Nanobody design against a Halobacteriales Hsp20/alpha crystallin family protein

The surface covered by this nanobody (VHH) consisted mainly of two strands on an Hsp20/alpha crystallin family protein from unclassified Halobacteriales, together with nearby loops and a short helix. Every structure and outcome here was computed rather than measured, and real binding may differ.

Target sequence: MTDGGAEAVDVHEYDDEIRVVADVPGTSRDRIDVRCDGRAVAIRADRDGPPFVARVDLPAYVDDGSGELQFNNGVLEVTFDRDTDPANIGFH

Starting nanobody: EVQLQASGGGLVQPGGSLRLSCAASGIIVGGYIMSWYRQAPGKQREVVATITKRGSTTYQDSVEGRFTISRDMAKNTVYLQMNSLKPEDTAVYFCNAFSFESDRGEYWGQGTQVTVSS

Folding the sequences together gives this model.
């Protein structure tokens, strides 16, 4: 039995950025809500049919204010800068 | 019990200003991603402004340059300063607190009505 609110999200890691990609047909950019705390991303969008809901942990810390959203032909891409600040990379 | 108490709405002429306040209890605003949403009659709720845990801010394109989200950690309050108001800003405005931690979740305040009437 599948949770009707969970959707697949692809995460791509590059040297200086992390890119989150999701297929979210039936919505518009203004209806997409992306939240980031530096280590995780939550995406919610209202659309025709079930709402899109996803949460994903990132493979590296990012600058949570750096997200750039692109939405084209039902594909959401959010690009974040990797955060190399020592205070944010897991010192104990 | 968590409460987000939104206030500061009202009737204002186009070009006017309002400041919304969201006083929080039961949580510390600095530990949450805090947002303002709005919903106009017959429309879906939309995010207007967000302030992250580290204090970074983001805005919906239609309000950027006119609205400012901020917070006062000592007063445990989040604000939305709304300048150069337009009739299309008419909506009920809601405060939201969100955390990725599984036992903290998401909280909504009651709405405050903003009406921009020419």
């Amino acid at each position: 039995m599948t949770d009707g609110g969970a959707e697949a999200v692809d995460v791509h890691e590059y040297d200086d950025e992390i890119r989150v990609v999701a297929d979210v047909p039936g919505t518009s950019r203004d209806r997409i809500d992306v939240r980031c705390d530096g280590r995780a991303v939550a995406i919610r969008a209202d659309r025709d049919g079930p709402p899109f809901v996803a949460r994903v942990d990132l493979p590296a810390y990012v600058d949570d204010g750096s997200g750039e959203l692109q939405f084209n032909n039902g594909v959401l891409e959010v690009t974040f800068d990797r955060d190399t600040d020592p205070a944010n990379i897991g010192f104990h | 019990e968590v409460q987000l108490q939104a206030s500061g709405g009202g009737l204002v002429q186009p070009g006017g200003s309002l400041r919304l306040s969201c006083a929080a209890s039961g949580i510390i605003v600095g530990g949450y991603i805090m947002s303002w949403y709005r919903q106009a009659p017959g429309k879906q709720r939309e995010v207007v402004a967000t302030i992250t845990k580290r204090g970074s801010t983001t805005y919906q394109d239609s309000v950027e340059g006119r609205f400012t989200i901020s917070r006062d950690m000592a007063k445990n309050t989040v604000y939305l300063q709304m300048n150069s108001l337009k009739p299309e800003d008419t909506a009920v405005y809601f405060c939201n607190a969100f955390s990725f931690e599984s036992d903290r979740g998401e909280y909504w305040g009651q709405g405050t009505q903003v009406t921009v009437s020419s």

Residues are numbered sequentially along each chain, without an antibody numbering scheme. On the target, one strand carried Asp33, Arg35 and Cys36, and the other Ala40, Val41, Ala42 and Arg44, so that charged side chains lay beside small nonpolar ones. The starting binder met these strands with Ile33 from CDR1, Tyr37 and Val47 from the framework, and Asn96, Phe98, Phe100 and Glu106 from CDR3. Its CDR2 faced the loop containing target Asp64. Each mutant was made from, and compared with, the best design up to that point, called the working design.

1. The status of R54Y+N96G+F98W was a predicted affinity far below that of the starting design. Binder Arg54 in CDR2 had rested against target Asp64, formed a salt bridge with Asp83 and hydrogen-bonded to Asn88. In CDR3, Asn96 had hydrogen-bonded to target Arg35, while Phe98 lay against Arg35 and Ala42. The mutant could not be placed reliably on the target. Losing a polar side chain or enlarging a ring beside Arg35 could have been responsible, but the three swaps could not be judged separately.

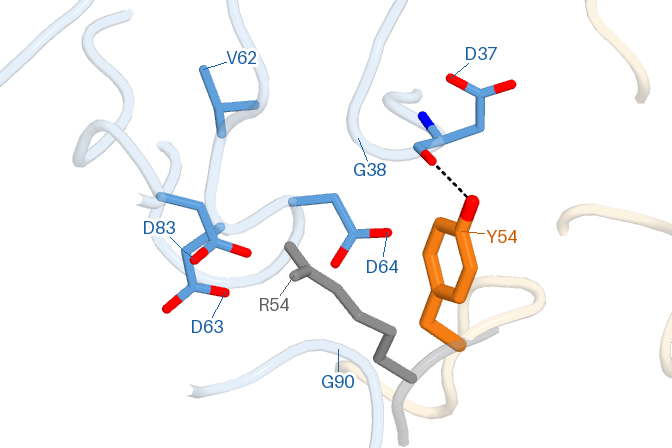
The R54Y swap near target Asp63, Asp64 and Asp83, with the old side chain in gray, the new one in orange and target residues in blue. In every panel, a dashed line is a polar contact in that particular model; only those that persist from model to model count as bonds in the text.

2. The predicted outcome of S56L for engagement of the target was a large loss. Binder Ser56 in CDR2 had only grazed target Asp63, Asp64 and Gly65, and with leucine there no dependable binding arrangement emerged. A larger, nonpolar side chain probably suited this acidic loop poorly, even though the original contact was light.

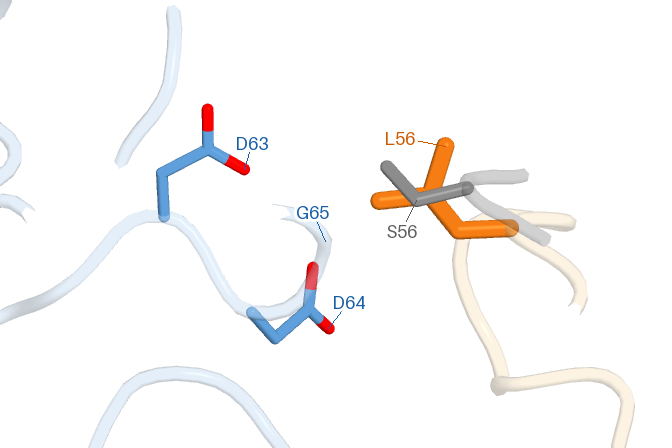
The S56L swap beside target Asp63, Asp64 and Gly65.

3. Mutant I33L+S56A+F98E was modelled as a severely compromised binder. Binder Ile33 had lain against target Arg35, Cys36 and Asp37, Ser56 at the edge of the Asp64 loop, and Phe98 against Arg35 and Ala42. The mutant's position on the target was uncertain. Glutamate might have seemed a natural partner for Arg35, but it offers none of the broad nonpolar surface of a ring. With three swaps at once, the loss could not be assigned to one.

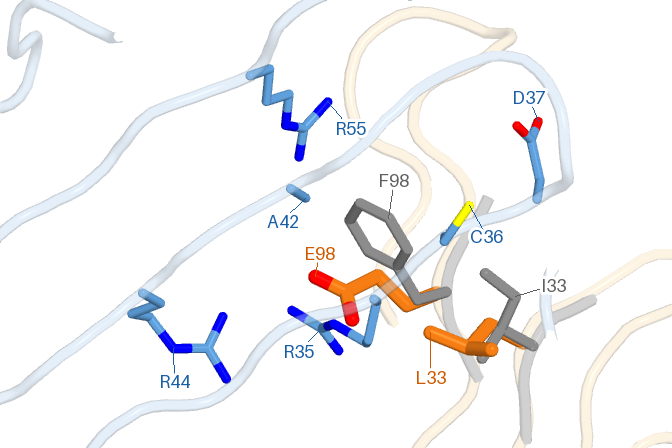
I33L+F98E overlaid on the earlier design's pose, near target Arg35, Cys36, Asp37 and Ala42.

4. Given R54S, predicted binding to the target rose. The binder gave up the links from Arg54 to target Asp83 and Asn88, and Ser54 instead hydrogen-bonded to Asp64, with both a side-chain and a backbone bond. A short hydroxyl side chain can hold a nearby carboxylate with little loss of freedom, which may have been worth more than a salt bridge at the end of a long, flexible arginine. This mutant became the working design.

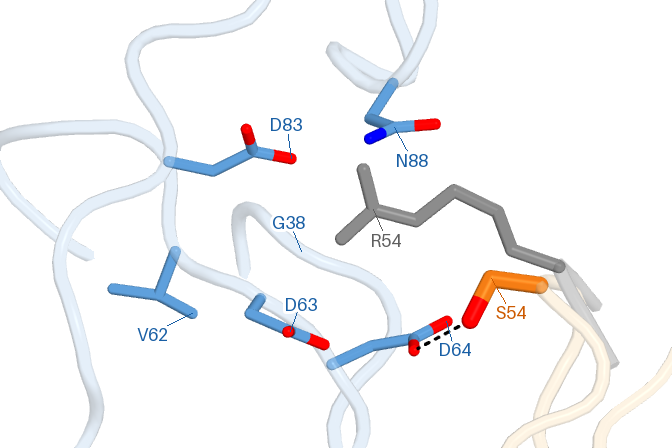
The R54S swap with target Asp64, Asp83 and Asn88.

5. With D103E, the expected affinity was neither appreciably raised nor lowered relative to the working design. Neither aspartate nor glutamate at this CDR3 position made a lasting contact with the target. The swap preserved the charge and added one methylene group, apparently to no effect, and it was not kept.

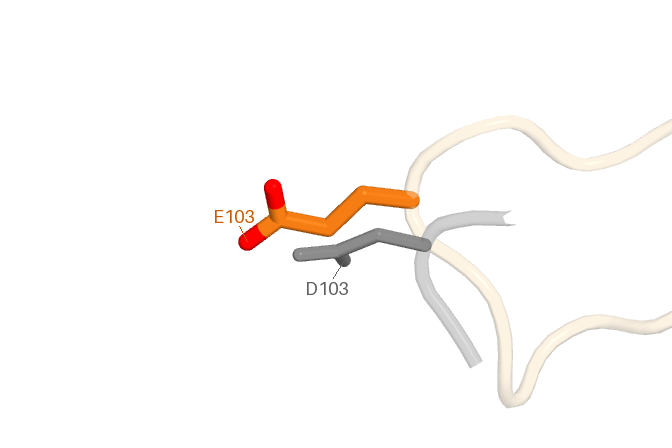
The D103E swap, with no target residue close enough to be drawn.

6. Against the working design, F98I was predicted to be much weaker. Binder Phe98 had covered target Arg35 and Ala42, and the isoleucine mutant gave no trustworthy complex. Because this swap stood alone, it suggested that nonpolar character was not enough here. A flat ring can lie along an arginine side chain in a way that a branched aliphatic group cannot.

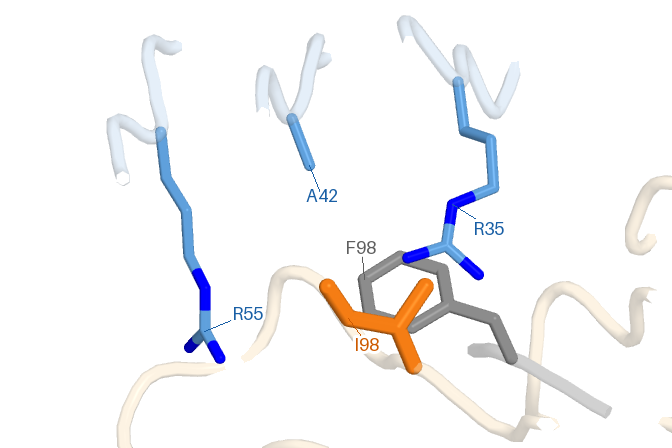
The F98I swap beside target Arg35, Ala42 and Arg55.

7. The status of T52M+S99M+E106Y was improved predicted affinity over the working design. In CDR2, Met52 still pressed against target Asp64 but lacked the hydrogen bond made by threonine. In CDR3, Met99 only brushed target Arg55, as serine had, while Tyr106 replaced the glutamate's salt bridge to target Arg35 with packing against both Arg35 and Arg44. An aromatic face suits arginine, so this exchange may have helped, although no swap was isolated.

The surrounding contacts shifted too. Target Arg35 gained a backbone hydrogen bond with binder Ile33 and a hydrogen bond with binder Ser35, but lost its bond to binder Tyr37. Ile33 no longer lay against target Cys36 and Asp37, and binder Arg45 came near the like charge of target Arg44. All three swaps were carried forward.

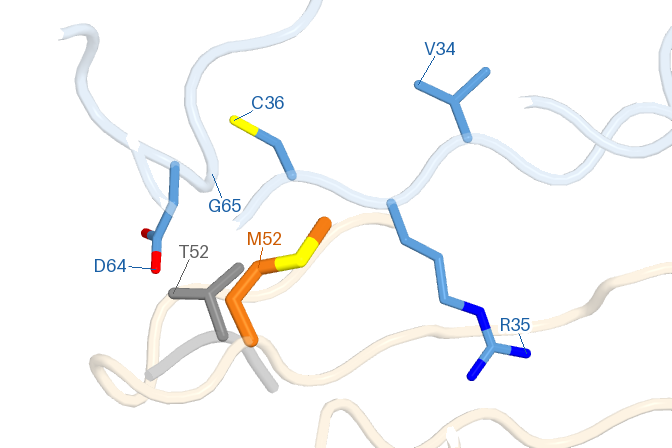
The T52M swap near target Arg35, Cys36, Asp64 and Gly65.

8. The computed outcome of V29S for engagement of the target was an improvement. This CDR1 position had no steady target contact as either valine or serine, so any effect was presumably indirect. Backbone hydrogen bonds appeared between binder Asn96 and target Arg35, and between binder Asp103 and target Arg55. Binder Glu101 was also no longer close to the like charge of target Asp37. Against that, packing was lost between binder Arg45 and target Asp46, and between binder Trp108 and target Arg44. The loops may have settled differently, and Ser29 joined the working design.

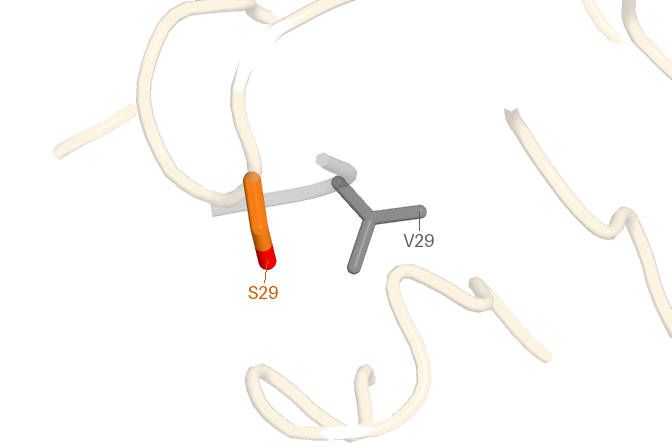
The V29S swap, with no target residue near enough to be shown.

9. Mutant G105K behaved as a compromised binder in the prediction. Like the glycine before it, Lys105 in CDR3 made only marginal contact with target Arg55. However, binder Phe100, Ser102 and Asp103 all lost their backbone hydrogen bonds to Arg55. Binder Arg104 gained one and packed against Arg55, while Glu101 again approached target Asp37. Glycine permits backbone angles that other residues resist, so its removal may have reshaped the loop. Gly105 was retained.

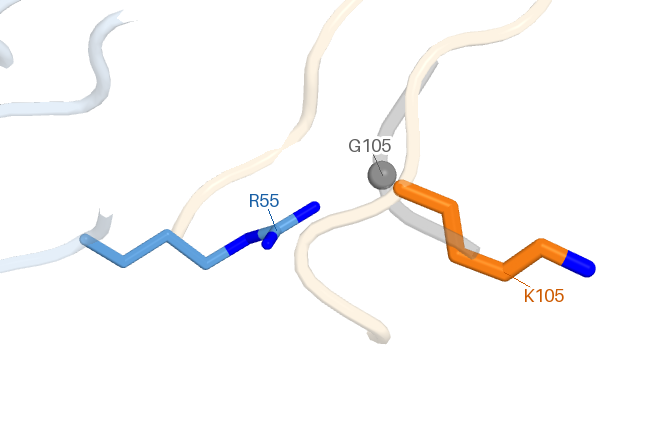
The G105K swap near target Arg55.

10. Given F100H, modelled binding dropped sharply. Binder Phe100 in CDR3 had lain across target Cys36, Asp37, Ala40, Val41 and Ala42, with a backbone hydrogen bond to Arg55. The histidine mutant had no well-defined placement. Histidine is also aromatic, but it is smaller and more polar, and was probably a poor cover for this largely nonpolar patch.

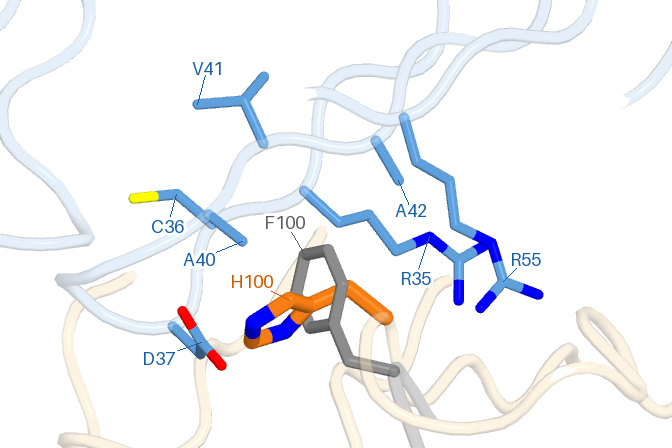
F100H overlaid on the earlier design's pose, with target Cys36, Asp37, Ala40, Val41 and Ala42.

11. With F100I, the expected affinity was greatly lowered relative to the working design. Binder Ile100 touched all the target residues that phenylalanine had, kept the backbone hydrogen bond to Arg55 and even packed against that residue. Elsewhere, binder Phe98 lost its packing on Arg55, Asp103 lost its backbone bond to it, and Glu101 came close to target Asp37. These shifts did not fully explain so large a loss. Taken with the histidine result, it suggested that the patch needed a side chain that was both broad and nonpolar.

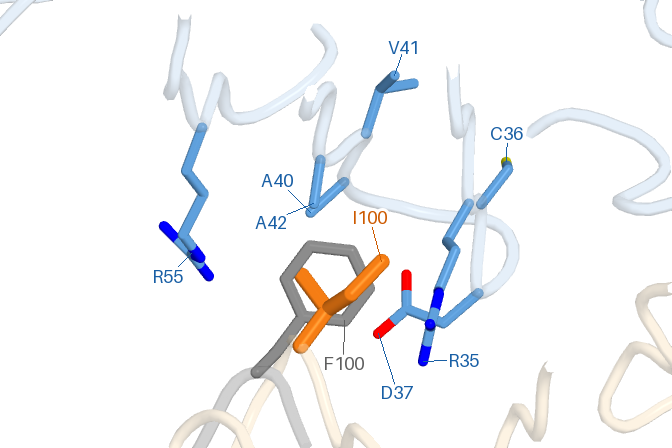
The F100I swap with target Cys36, Ala40, Val41, Ala42 and Arg55.

12. Against the working design, Y106S was predicted to be far weaker. Binder Tyr106 had rested against target Arg35 and Arg44, and with serine the complex could not be modelled with confidence. Serine kept a hydroxyl group but probably lacked the reach of either tyrosine or the original glutamate.

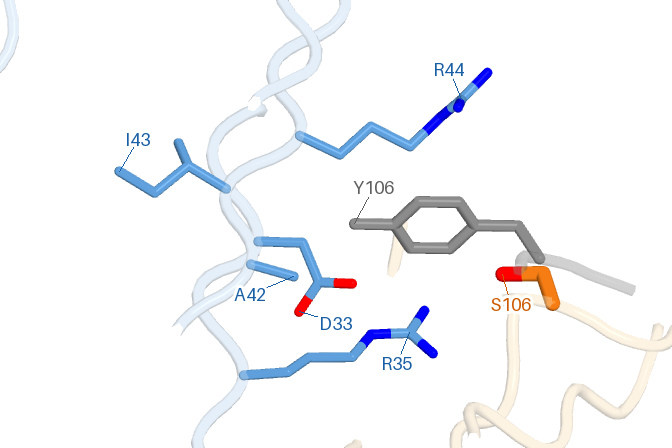
The Y106S swap near target Asp33, Arg35 and Arg44.

13. The status of I33F was a greatly diminished predicted affinity versus the working design. Binder Ile33 in CDR1 had packed against target Arg35 and shared a backbone hydrogen bond with it. No reliable arrangement was found for the phenylalanine mutant. Although rings lay beside Arg35 at other positions, one here may have been too bulky for such a close approach to the target strand.

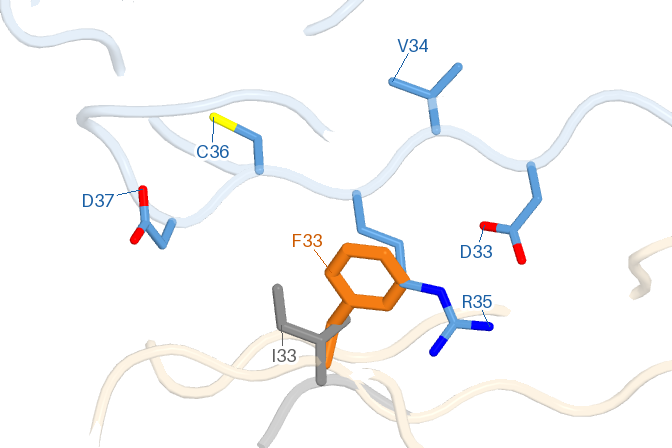
I33F overlaid on the earlier design's pose, beside target Val34, Arg35 and Cys36.

14. The predicted outcome of S35M for engagement of the target was a heavy loss. Binder Ser35 in CDR1 had hydrogen-bonded to target Arg35, and the methionine mutant had no convincing position on the target. The swap removed the hydroxyl and added length, so a lost bond, crowding or both may have contributed.

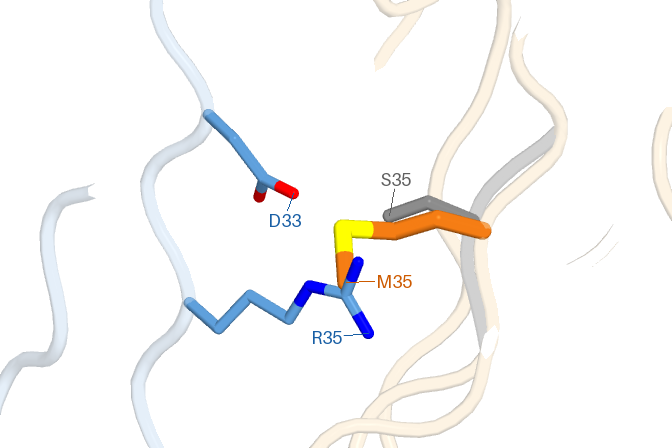
S35M overlaid on the earlier design's pose, near target Asp33 and Arg35.

15. Mutant Y106V was modelled as a badly compromised binder. Valine replaced the ring that had lain against target Arg35 and Arg44, and the placement of the binder again became uncertain. Short side chains, whether polar or nonpolar, had now fared poorly here, which supported the inference that this position had to reach the arginines.

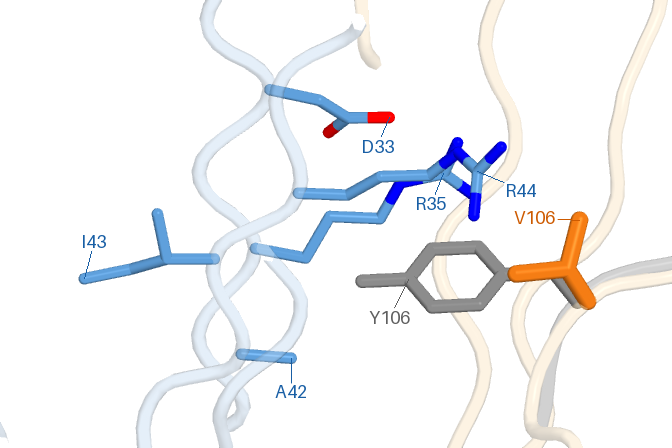
Y106V overlaid on the earlier design's pose, near target Arg35, Ala42 and Arg44.

16. Given T58S+F100I+R104D, computed binding fell steeply. Binder Thr58 in CDR2 had only skimmed target Gly65, and Arg104 in CDR3 had only skimmed target Arg55, whereas Phe100 had covered the patch around Ala40. The mutant yielded no dependable complex. F100I had been very damaging by itself and could have accounted for the result. The other two swaps did not rescue it, and their own effects remained unknown.

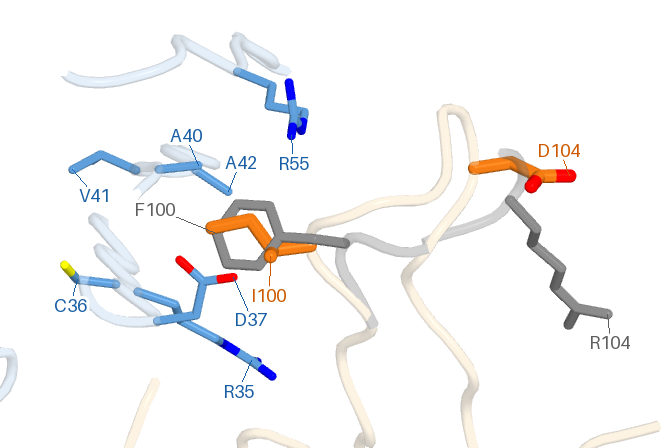
F100I+R104D with target Asp37, Ala40, Ala42 and Arg55.

17. With I33P+F98Y+G105N, the expected affinity was lowered far below that of the working design. Binder Ile33 had held target Arg35, Phe98 had lain against Arg35, Ala42 and Arg55, and Gly105 had been at the fringe of Arg55. The mutant could not be positioned with any certainty. Proline lacks a backbone NH, tyrosine adds a hydroxyl to a packed ring, and asparagine is less flexible than glycine. Any of these could have mattered, and none was tested alone.

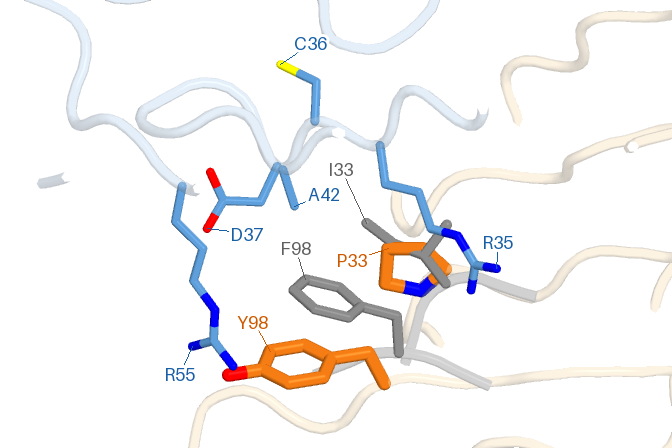
I33P+F98Y overlaid on the earlier design's pose, near target Arg35, Ala42 and Arg55.

The best design overall was mutant 8, which carried V29S+T52M+R54S+S99M+E106Y. It was predicted to bind far better than the starting nanobody, and its interface was modelled with confidence.

Final nanobody: EVQLQASGGGLVQPGGSLRLSCAASGIISGGYIMSWYRQAPGKQREVVATIMKSGSTTYQDSVEGRFTISRDMAKNTVYLQMNSLKPEDTAVYFCNAFMFESDRGYYWGQGTQVTVSS

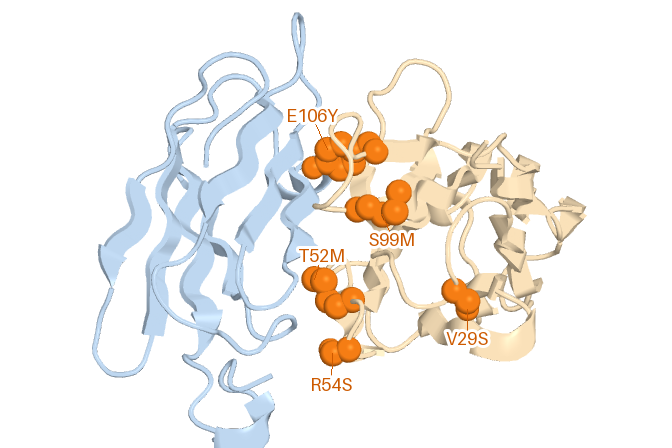
The whole final complex, with the target in pale blue, the binder in pale orange and the side chains that differ from the start as orange spheres.

The predictions favored a binder built around target Arg35. That residue was packed by binder Ile33, Met52, Phe98 and Tyr106 and hydrogen-bonded by Ser35 and Asn96. The preferred side chains were a compact nonpolar one at 33, a small polar one at 35, phenylalanine at 98, and a ring at 106 long enough to reach target Arg44 as well. The patch formed by target Cys36, Ala40, Val41 and Ala42 was best served by the broad, nonpolar ring of binder Phe100.

At the edges, the predictions favored small hydroxyl side chains at binder positions 54 and 56, both of which ended up hydrogen-bonded to target Asp64. They also favored a CDR3 that retained Gly105 and made backbone hydrogen bonds to target Arg55, along with serine at 29, away from the interface. The framework completed the final contact surface, with binder Tyr37 and Val47 on target Asp33 and binder Asp61 paired with target Arg29. The changes to avoid were added bulk at binder positions 33, 35 and 56, smaller replacements for the rings at 98, 100 and 106, and possibly any loop shift that brought binder Glu101 toward target Asp37.